# Shaping an antibody against a Paracoccus DUF6314 protein

The surface covered by this antibody Fv was a patchwork of strands and loops, with a little helix, on a DUF6314 domain-containing protein from Paracoccus. It mixed acidic, polar and hydrophobic side chains. Nothing here was measured: the structures were predicted, and every effect on binding was judged from a model's assessment of the interface.

Target sequence: MKGFDLSEFLGEWQVRRRISDAQTGLVTRFQGTAQISDNAFHETGMIQFQNQRLSSQRQYLLEWGDGVVEVRRPDGSPFITLEAQGIQRVVHHCGDDLYRGLFMFASNRRWAEIWTVQGPRKNYRSVSQYWR

Starting antibody: VH: DVQLQESGPSLVKPSQTLSLTCSVTGDSVRRYQWSWIRKFPGNRLEYMGYVRANGSAVYNPSLKSRISITRDTSKNQYYLDLNSVTTEDTATYYCANSNRAYWGQGTLVTVSA VL: DIVLTQSPATLSVTPGNSVSLSCRASQSVSIFLHWYQQKSHESPRLLIKYTSTLESGIPSRFSGSGSGTDFTLSINSVETEDFGMYFCQQSYGNNFTFGGGTKLEIK

A model of the two together, with the target as the first chain:
């Protein structure tokens, strides 16, 4: 969407995620919340894998550029760049692992990210949905 | 490395506008967020606000009626304007980058009749 | 506004001993709590970001912990160069605030 403004996504989100591992056939589920501020993305919640429930969190730093948001790991290293577009694909290389992402910003109340991760010891797909 | 330098008057009369400039080298004011922070006598720090990468600004609510933070991308500078100052605005003013790892040296501004 | 209350206001310590400085938030700030050191006539220096992440170039004797509303800066084996003011700052949301500071001084 032209004229799309990523700052409209600031605030708190409900999150659910499903991770499907192609090597094992097993599914991991996550449910929790995410906070998007001008400086960071921070997500907390619970992972369910088989019969286990574990707490989980992840965070990224957000750095705003000219029409983009640079997403960095907490140590400052680069991860991806998101543009002011409603649907976009991103790629991140981590050693021999290839991360392919699809971001869909449906409205300021709903968005999603889909990842396919492939490497020597990884082959999984992740679908994350955010709403409020 | 990123360097920031505050400049502007050291003395401002009550009811006037305090105007400061932050000159940035080693990075672009088009990127990230760029902040103004002040330190009052007595070692109290106040976060005044910042300008976003898209040029919009976010202000401390206590200052919102009289503060403006703007930038000039061609000069690689950003600015603080604080209207209707009183002696309670006497402070050392700092500019800082978005993660506050780099700060200017600070400039003391005295508001006095 | 989210109020950050630092305690104690002043902490006297003999070099070589360890100390902990407290920062308490009036409401949760999640992990978005940062620590700064400021010595006389200097600009603030970032020590710890996001509760526990040590800034590059900061000695490993500094560490941070906590979450939500209660945060701690720890200095293991204080050195003479560590004396000065310490401030916490939260970046939750868009209205950032500082604590009132703790002065660390030689006993």
């Amino acid at each position: 969407m032209k004229g799309f403004d990523l700052s409209e996504f600031l605030g708190e989100w409900q999150v659910r995620r499903r991770i499907s591992d192609a090597q094992t056939g097993l599914v991991t589920r996550f449910q929790g919340t995410a906070q998007i501020s001008d400086n960071a993305f921070h997500e907390t919640g619970m992972i369910q894998f088989q019969n286990q429930r574990l707490s989980s969190q992840r965070q990224y730093l957000l750095e705003w550029g000219d029409g983009v948001v640079e997403v960095r790991r907490p140590d400052g290293s680069p991860f991806i760049t998101l543009e002011a577009q409603g649907i976009q694909r991103v790629v991140h290389h981590c050693g021999d692992d290839l991360y392919r992402g699809l971001f869909m910003f449906a409205s300021n109340r709903r968005w999603a990210e889909i990842w396919t991760v492939q490497g020597p010891r990884k082959n999984y797909r992740s679908v994350s949905q955010y709403w409020r | 490395d990123v360097q920031l330098q505050e400049s502007g008057p050291s003395l401002v009369k009550p009811s006037q506008t305090l105007s400061l400039t932050c000159s940035v080298t080693g990075d672009s004011v088009r990127r990230y967020q760029w902040s103004w922070i002040r330190k009052f006598p007595g070692n109290r720090l106040e976060y005044m606000g910042y300008v976003r990468a898209n040029g919009s600004a976010v202000y401390n609510p206590s200052l919102k009626s009289r503060i403006s933070i703007t930038r000039d991308t061609s000069k690689n500078q950003y600015y603080l304007d604080l209207n209707s100052v009183t002696t309670e605005d006497t402070a050392t003013y700092y500019c800082a980058n978005s993660n506050r790892a780099y700060w200017g040296q600070g400039t003391l501004v005295t508001v006095s009749a | 506004d989210i109020v950050l209350t630092q305690s104690p206001a002043t902490l006297s310590v003999t070099p070589g001993n360890s100390v902990s400085l407290s920062c308490r938030a009036s409401q949760s700030v999640s992990i978005f709590l940062h620590w700064y050191q400021q010595k006389s006539h200097e600009s603030p220096r970032l020590l710890i970001k996001y509760t526990s992440t040590l800034e590059s170039g900061i000695p490993s004797r500094f560490s941070g912990s906590g979450s939500g509303t209660d945060f701690t800066l720890s200095i293991n084996s204080v050195e003479t160069e560590d004396f000065g003011m310490y401030f916490c700052q939260q970046s939750y949301g868009n209205n950032f605030t500082f604590g009132g500071g703790t002065k660390l001084e030689i006993k």

Residues are numbered sequentially along each chain, without an antibody numbering scheme. A script chose the swaps, and each variant was built on the running best and compared with it.

## Heavy-chain loops and the light-chain rim

Heavy-chain Q33M increased predicted affinity and became the running best. The starting antibody had no reliable placement on the target, whereas the new methionine in CDR-H1 rested against target D38. Its flexible, nonpolar side chain may have fitted this spot better, though there were no earlier contacts to compare.

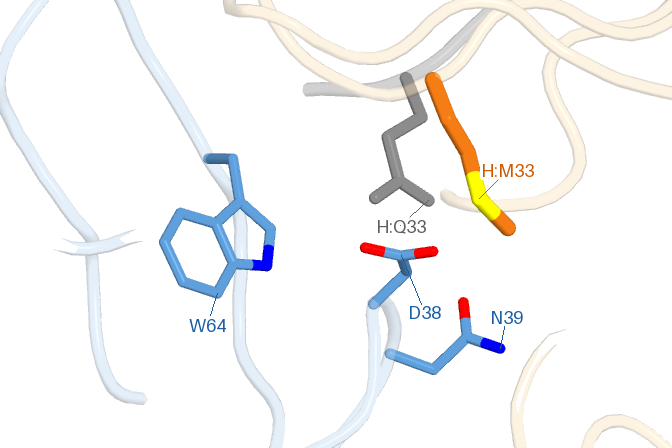
Heavy-chain Q33M beside target D38, N39 and W64, with the old side chain in gray, the new one in orange and target residues in blue. Here and below, any dashes link polar atoms that lie close in one sampled model; the text counts only contacts that most of the models share.

Predicted affinity rose again with heavy-chain A53S and light-chain S30Q, and both were kept. The alanine had lain against target W64 and G65; its serine replacement brought a hydroxyl and hydrogen-bonded to the G65 backbone. The longer light-chain glutamine preserved a hydrogen bond to target H42, leaned on that ring and also bonded to target Q59. Heavy-chain N54 gained a bond to target D5 as well. The added polar contacts probably helped, but neither swap was tested alone.

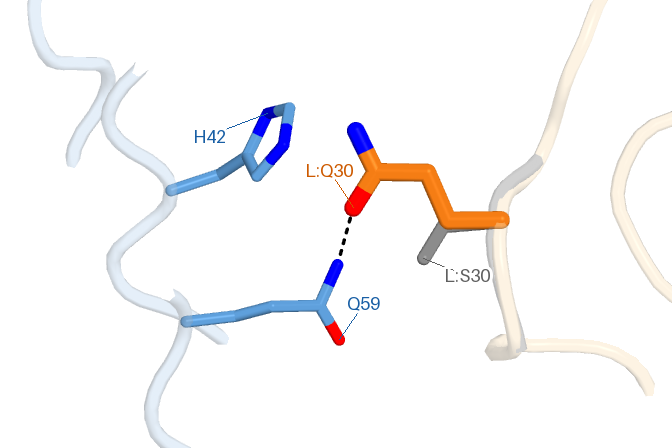
Light-chain S30Q with target H42 and Q59.

Light-chain N94T left predicted affinity essentially unchanged and was not adopted. Both side chains only grazed target D38, suggesting that this CDR-L3 position contributed little. The bond between heavy-chain N54 and target D5 disappeared without an evident cost.

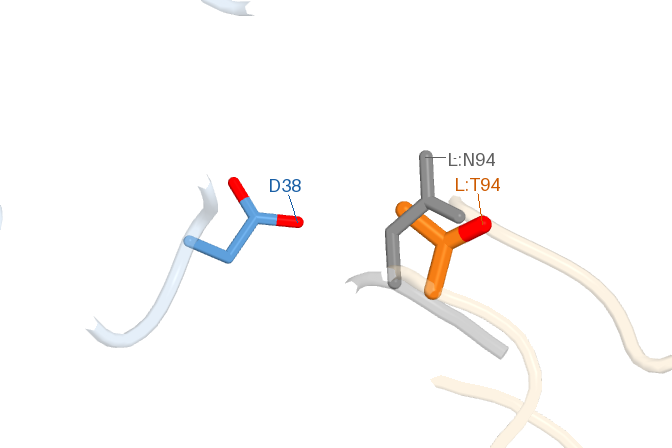
Light-chain N94T near target D38.

Pairing heavy-chain V29I with light-chain Q30N increased predicted affinity, giving a new running best. Neither valine nor isoleucine made lasting contact with the target. The shorter light-chain amide kept its hydrogen bond to target Q59 but let go of H42. These contacts did not explain the gain.

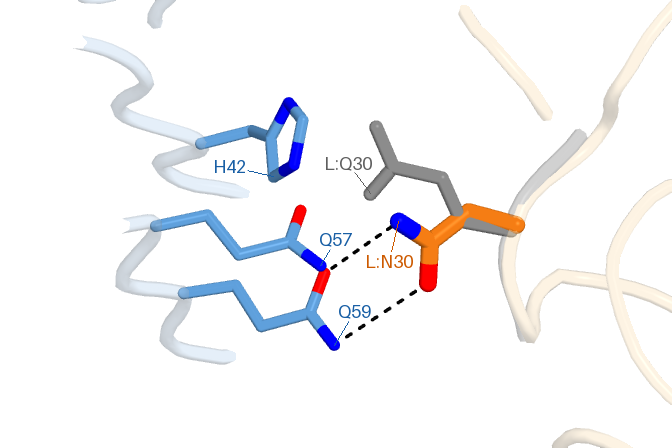
Light-chain Q30N with target H42, Q57 and Q59.

## The light chain over the target's strands

Light-chain Y50P/G93K sharply decreased predicted affinity and was discarded. The tyrosine had covered hydrophobic target L61, while the glycine had brushed target S37 and N39. Afterward, the antibody could not be placed with confidence. Proline removed an aromatic surface and may have distorted CDR-L2, while lysine added bulk and charge to CDR-L3; either could have been responsible.

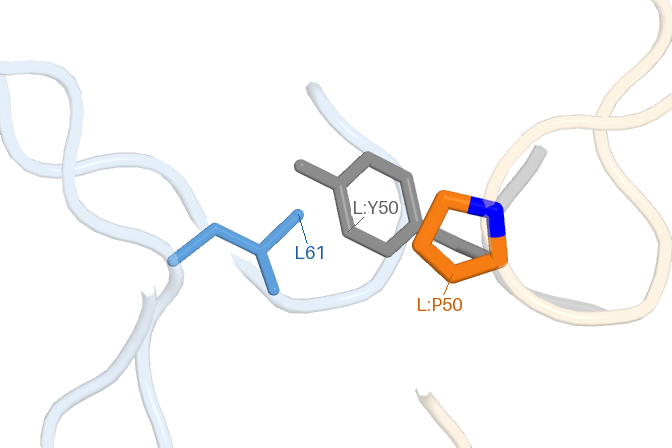
Light-chain Y50P beside target L61.

A large drop in predicted affinity also followed light-chain F32L, so the running best stood. Phenylalanine had spanned target A40 and L61, but leucine reached only L61. The antibody shifted, separating heavy-chain R31 from target G65 and breaking the bond from heavy-chain N54 to target S7. In this background, the smaller side chain apparently changed how both chains sat.

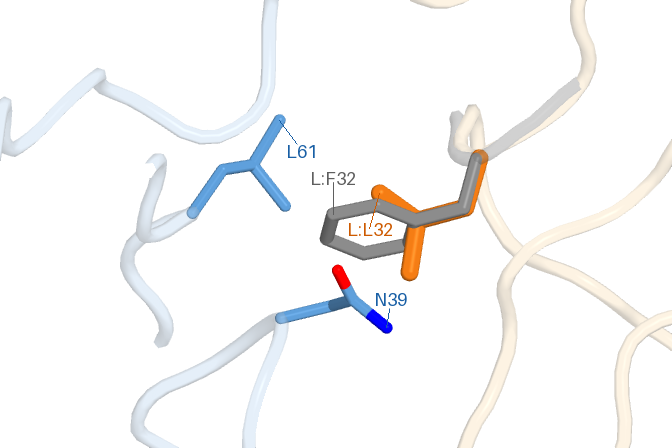
Light-chain F32L with target N39 and L61.

## Around the target's D38–N39 loop

Heavy-chain A101G raised predicted affinity and was carried forward. This CDR-H3 position had no consistent contact with the target before or after, but nearby heavy-chain N99 gained a hydrogen bond to target N39. Glycine permits backbone shapes that alanine disfavors, which may have let the loop bring its asparagine into reach.

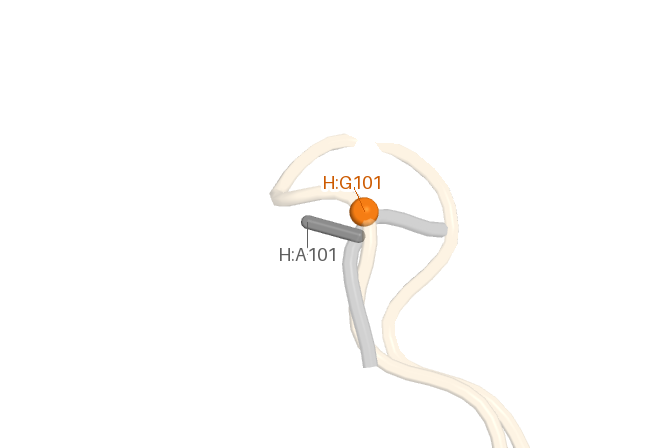
Close-up of heavy-chain A101G.

With heavy-chain R52V, predicted affinity fell steeply, and the swap was dropped. Arginine had pressed against target D38 and formed a salt bridge with it. Short, uncharged valine offered neither the reach nor the charge, a likely reason the model no longer settled on a binding arrangement.

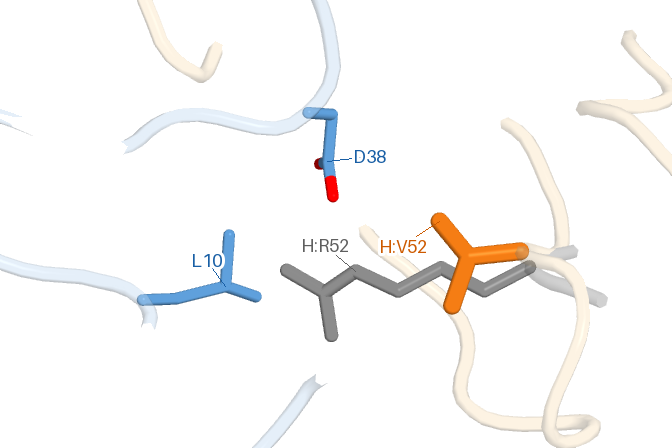
Heavy-chain R52V with target L10 and D38.

Light-chain F32L/Y92L increased predicted affinity and became the running best. The phenylalanine had by then been touching target N39, A40 and L61, and leucine retained only A40. The tyrosine had skimmed target Q35 and H42, whereas its replacement made no sustained contact. Light-chain N30 traded its bond to target Q59 for a place against H42.

F32L alone had fared poorly, so its effect seemed to depend on its surroundings. Light-chain Y92L, the intervening heavy-chain A101G, or both may have accommodated it, but the contacts left the improvement unexplained.

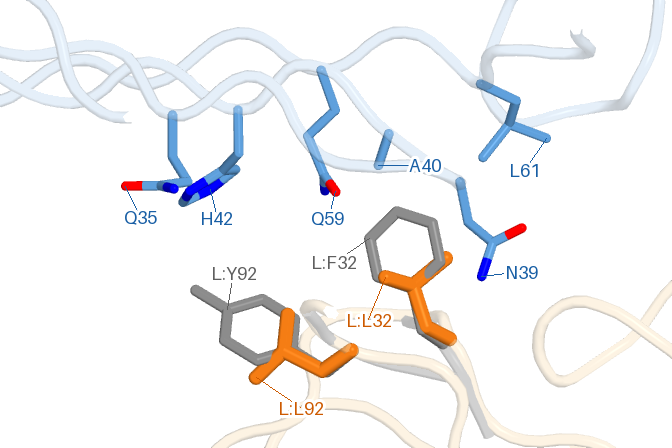
Light-chain F32L/Y92L with target Q35, N39, A40, H42, Q59 and L61.

Heavy-chain R52Y caused a large decrease in predicted affinity and was set aside. Tyrosine could not reproduce arginine's salt bridge to target D38, and no dependable complex emerged. With both a small and a bulky neutral replacement faring badly, positive charge looked like the missing ingredient.

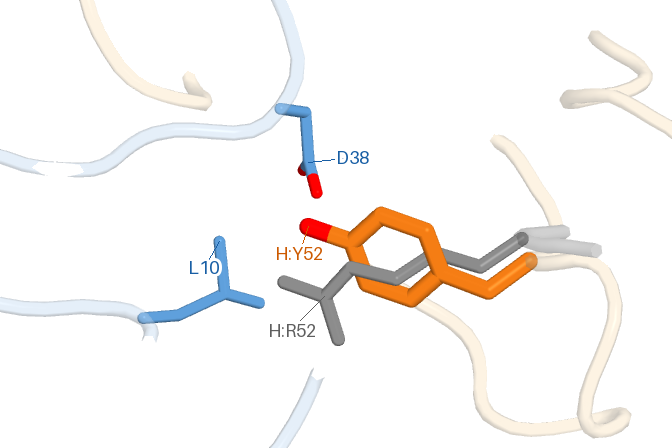
Heavy-chain R52Y with target L10 and D38.

## Along the target's E63–D66 stretch

Predicted affinity decreased greatly with heavy-chain R30H/N54D, and neither swap was kept. Arginine had formed a salt bridge with target D66, which the shorter, mostly neutral histidine hardly reached. Asparagine had hydrogen-bonded to target D5 and S7; aspartate held on to S7 but put a negative charge beside D5. The bond from heavy-chain S53 to target G65 and the salt bridge from heavy-chain R100 to target E63 also vanished, although light-chain N30 regained its bond to target Q59. Both swaps plausibly worsened the charge match with this acidic surface.

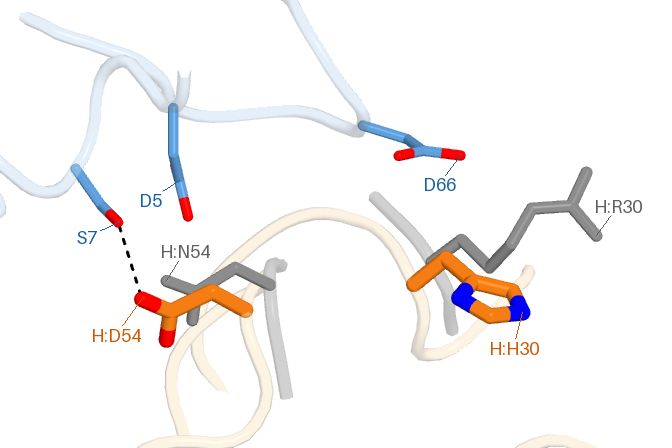
Heavy-chain R30H/N54D with target D5, S7 and D66.

Heavy-chain Y32A lowered predicted affinity sharply and was rejected. Tyrosine had lain along target E63 while its backbone hydrogen-bonded to the backbone of target W64. Alanine preserved that bond but lost the E63 contact. Heavy-chain R100 also lost its salt bridge to E63, and light-chain N30 came away from target H42. The ring may therefore have helped organize the contacts around it.

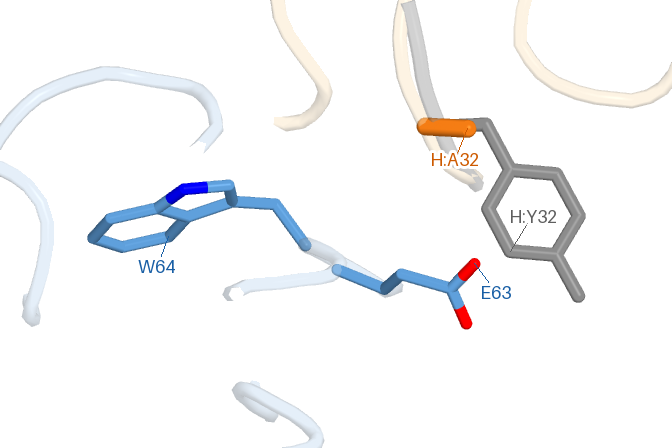
Heavy-chain Y32A with target E63 and W64.

The heavy-chain R31L/Y32N variant had far lower predicted affinity and went no further. Arginine had rested on target G65 and D66, but leucine met only D66. Asparagine merely brushed target W64 and G65, without tyrosine's backbone bond or E63 contact. Heavy-chain R30 stopped nestling against target D66, and heavy-chain S53 and N54 lost their bonds to target G65 and D5. The whole patch seemed to loosen, though each swap's share was unclear.

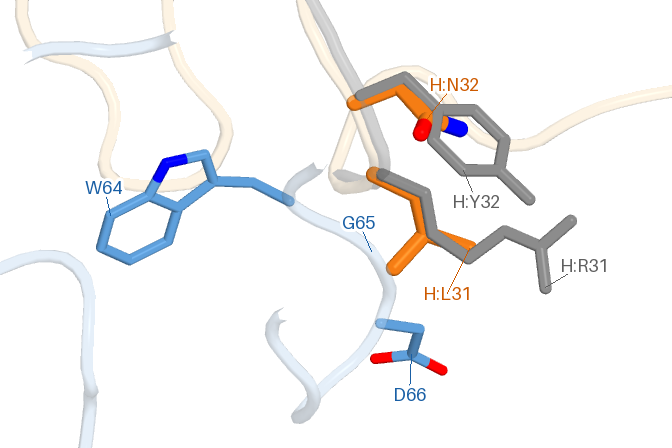
Heavy-chain R31L/Y32N with target W64, G65 and D66.

## Across the heavy-chain and light-chain footprint

Combining heavy-chain Y50V with light-chain N30D greatly reduced predicted affinity, leaving the running best in place. The tyrosine had both touched and hydrogen-bonded to target D38, and the asparagine had sat against target H42. The variant yielded no trustworthy placement. Valine lacked the ring and hydroxyl, while aspartate brought negative charge toward an acidic target, so either might have hurt.

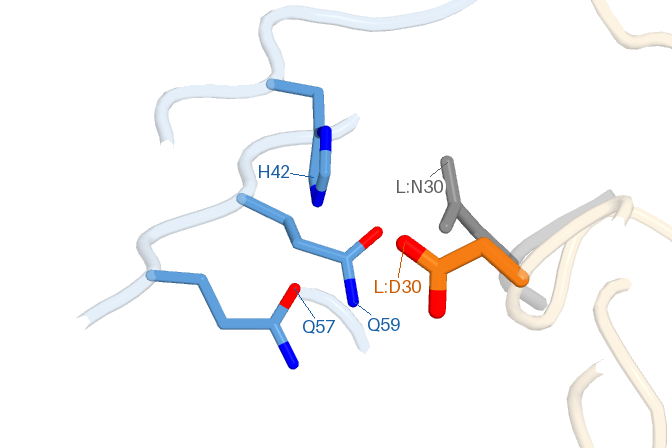
Light-chain N30D with target H42, Q57 and Q59.

Heavy-chain Y32I brought a steep decrease in predicted affinity and was not retained. Where tyrosine had engaged target E63 and W64, isoleucine left the antibody's position uncertain. Hydrophobicity alone was apparently insufficient, perhaps because a branched side chain could not mimic a flat ring.

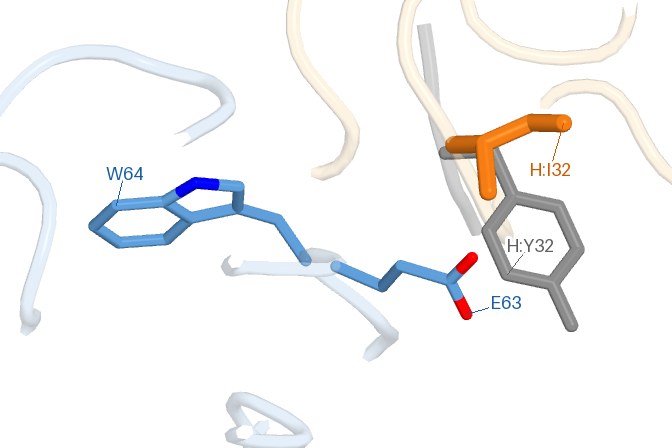
Heavy-chain Y32I with target E63 and W64.

Predicted affinity plunged with heavy-chain Y32Q plus light-chain S91R, and both were discarded. Beforehand, the tyrosine had held target E63 and W64, and the serine's backbone had bonded to target N39; afterward, no convincing complex formed. Glutamine lacked the ring and arginine may have crowded the loop, but their effects could not be separated.

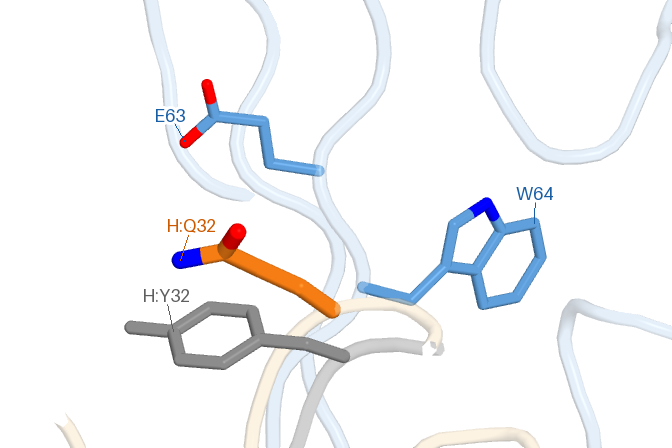
Heavy-chain Y32Q with target E63 and W64.

Heavy-chain S53N with light-chain G93N decreased predicted affinity by a wide margin and was not kept. The heavy-chain asparagine maintained serine's contact with target W64 and its bond to the G65 backbone. The light-chain position went from grazing target S37 and D38 to grazing Q35 and S37. Light-chain I31 and L32 gained contacts with target Q59 and H42, respectively, but heavy-chain R100 lost its salt bridge to target E63. That loss may have mattered, since the contacts at the swapped positions explained little.

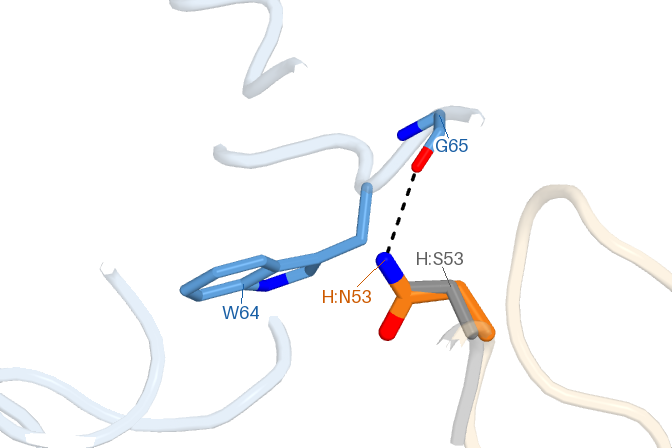
Heavy-chain S53N with target W64 and G65.

## The interface as a whole

The overall best design carried heavy-chain V29I/Q33M/A53S/A101G and light-chain S30N/F32L/Y92L. Its predicted affinity was far above the starting antibody's, and its interface was modelled with confidence.

Final antibody: VH: DVQLQESGPSLVKPSQTLSLTCSVTGDSIRRYMWSWIRKFPGNRLEYMGYVRSNGSAVYNPSLKSRISITRDTSKNQYYLDLNSVTTEDTATYYCANSNRGYWGQGTLVTVSA VL: DIVLTQSPATLSVTPGNSVSLSCRASQSVNILLHWYQQKSHESPRLLIKYTSTLESGIPSRFSGSGSGTDFTLSINSVETEDFGMYFCQQSLGNNFTFGGGTKLEIK

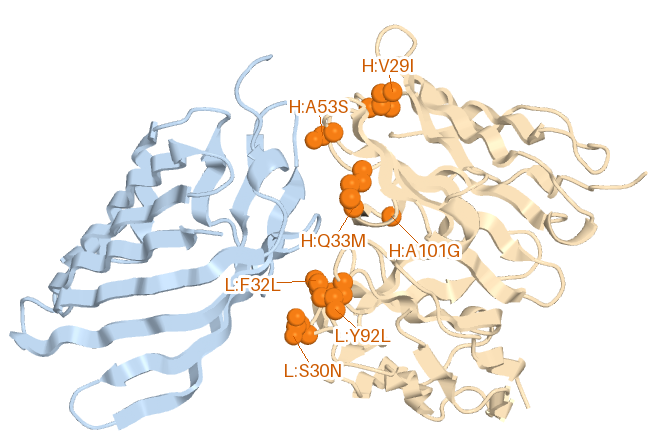
The final complex, with the target in pale blue, the antibody in pale orange and side chains that differ from the start as orange spheres.

The predictions favored positive charge facing the target's acids: heavy-chain R30 opposite D66, R52 opposite D38 and R100 opposite E63. They also favored tyrosine at heavy-chain position 32, against target E63, and methionine at 33, which joined heavy-chain Y50 around target D38. Neutral polar heavy-chain residues supplied hydrogen bonds, with S53 reaching target G65, N54 reaching D5 and S7, and N99 reaching N39 once position 101 was glycine.

On the light chain, the preferred design laid hydrophobic I31, L32 and Y50 on target P74, A40 and L61. Light-chain N30 sat against target H42, and the backbone of light-chain S91 bonded to target N39. Leucine at light-chain position 32 was favored only alongside light-chain L92 and heavy-chain G101.

The predictions argued most directly against neutralizing heavy-chain R52 or removing the ring of heavy-chain Y32. Paired swaps suggested, less firmly, avoiding new negative charge near target D5 or H42, the loss of either chain's Y50, and larger side chains at light-chain positions 91 and 93.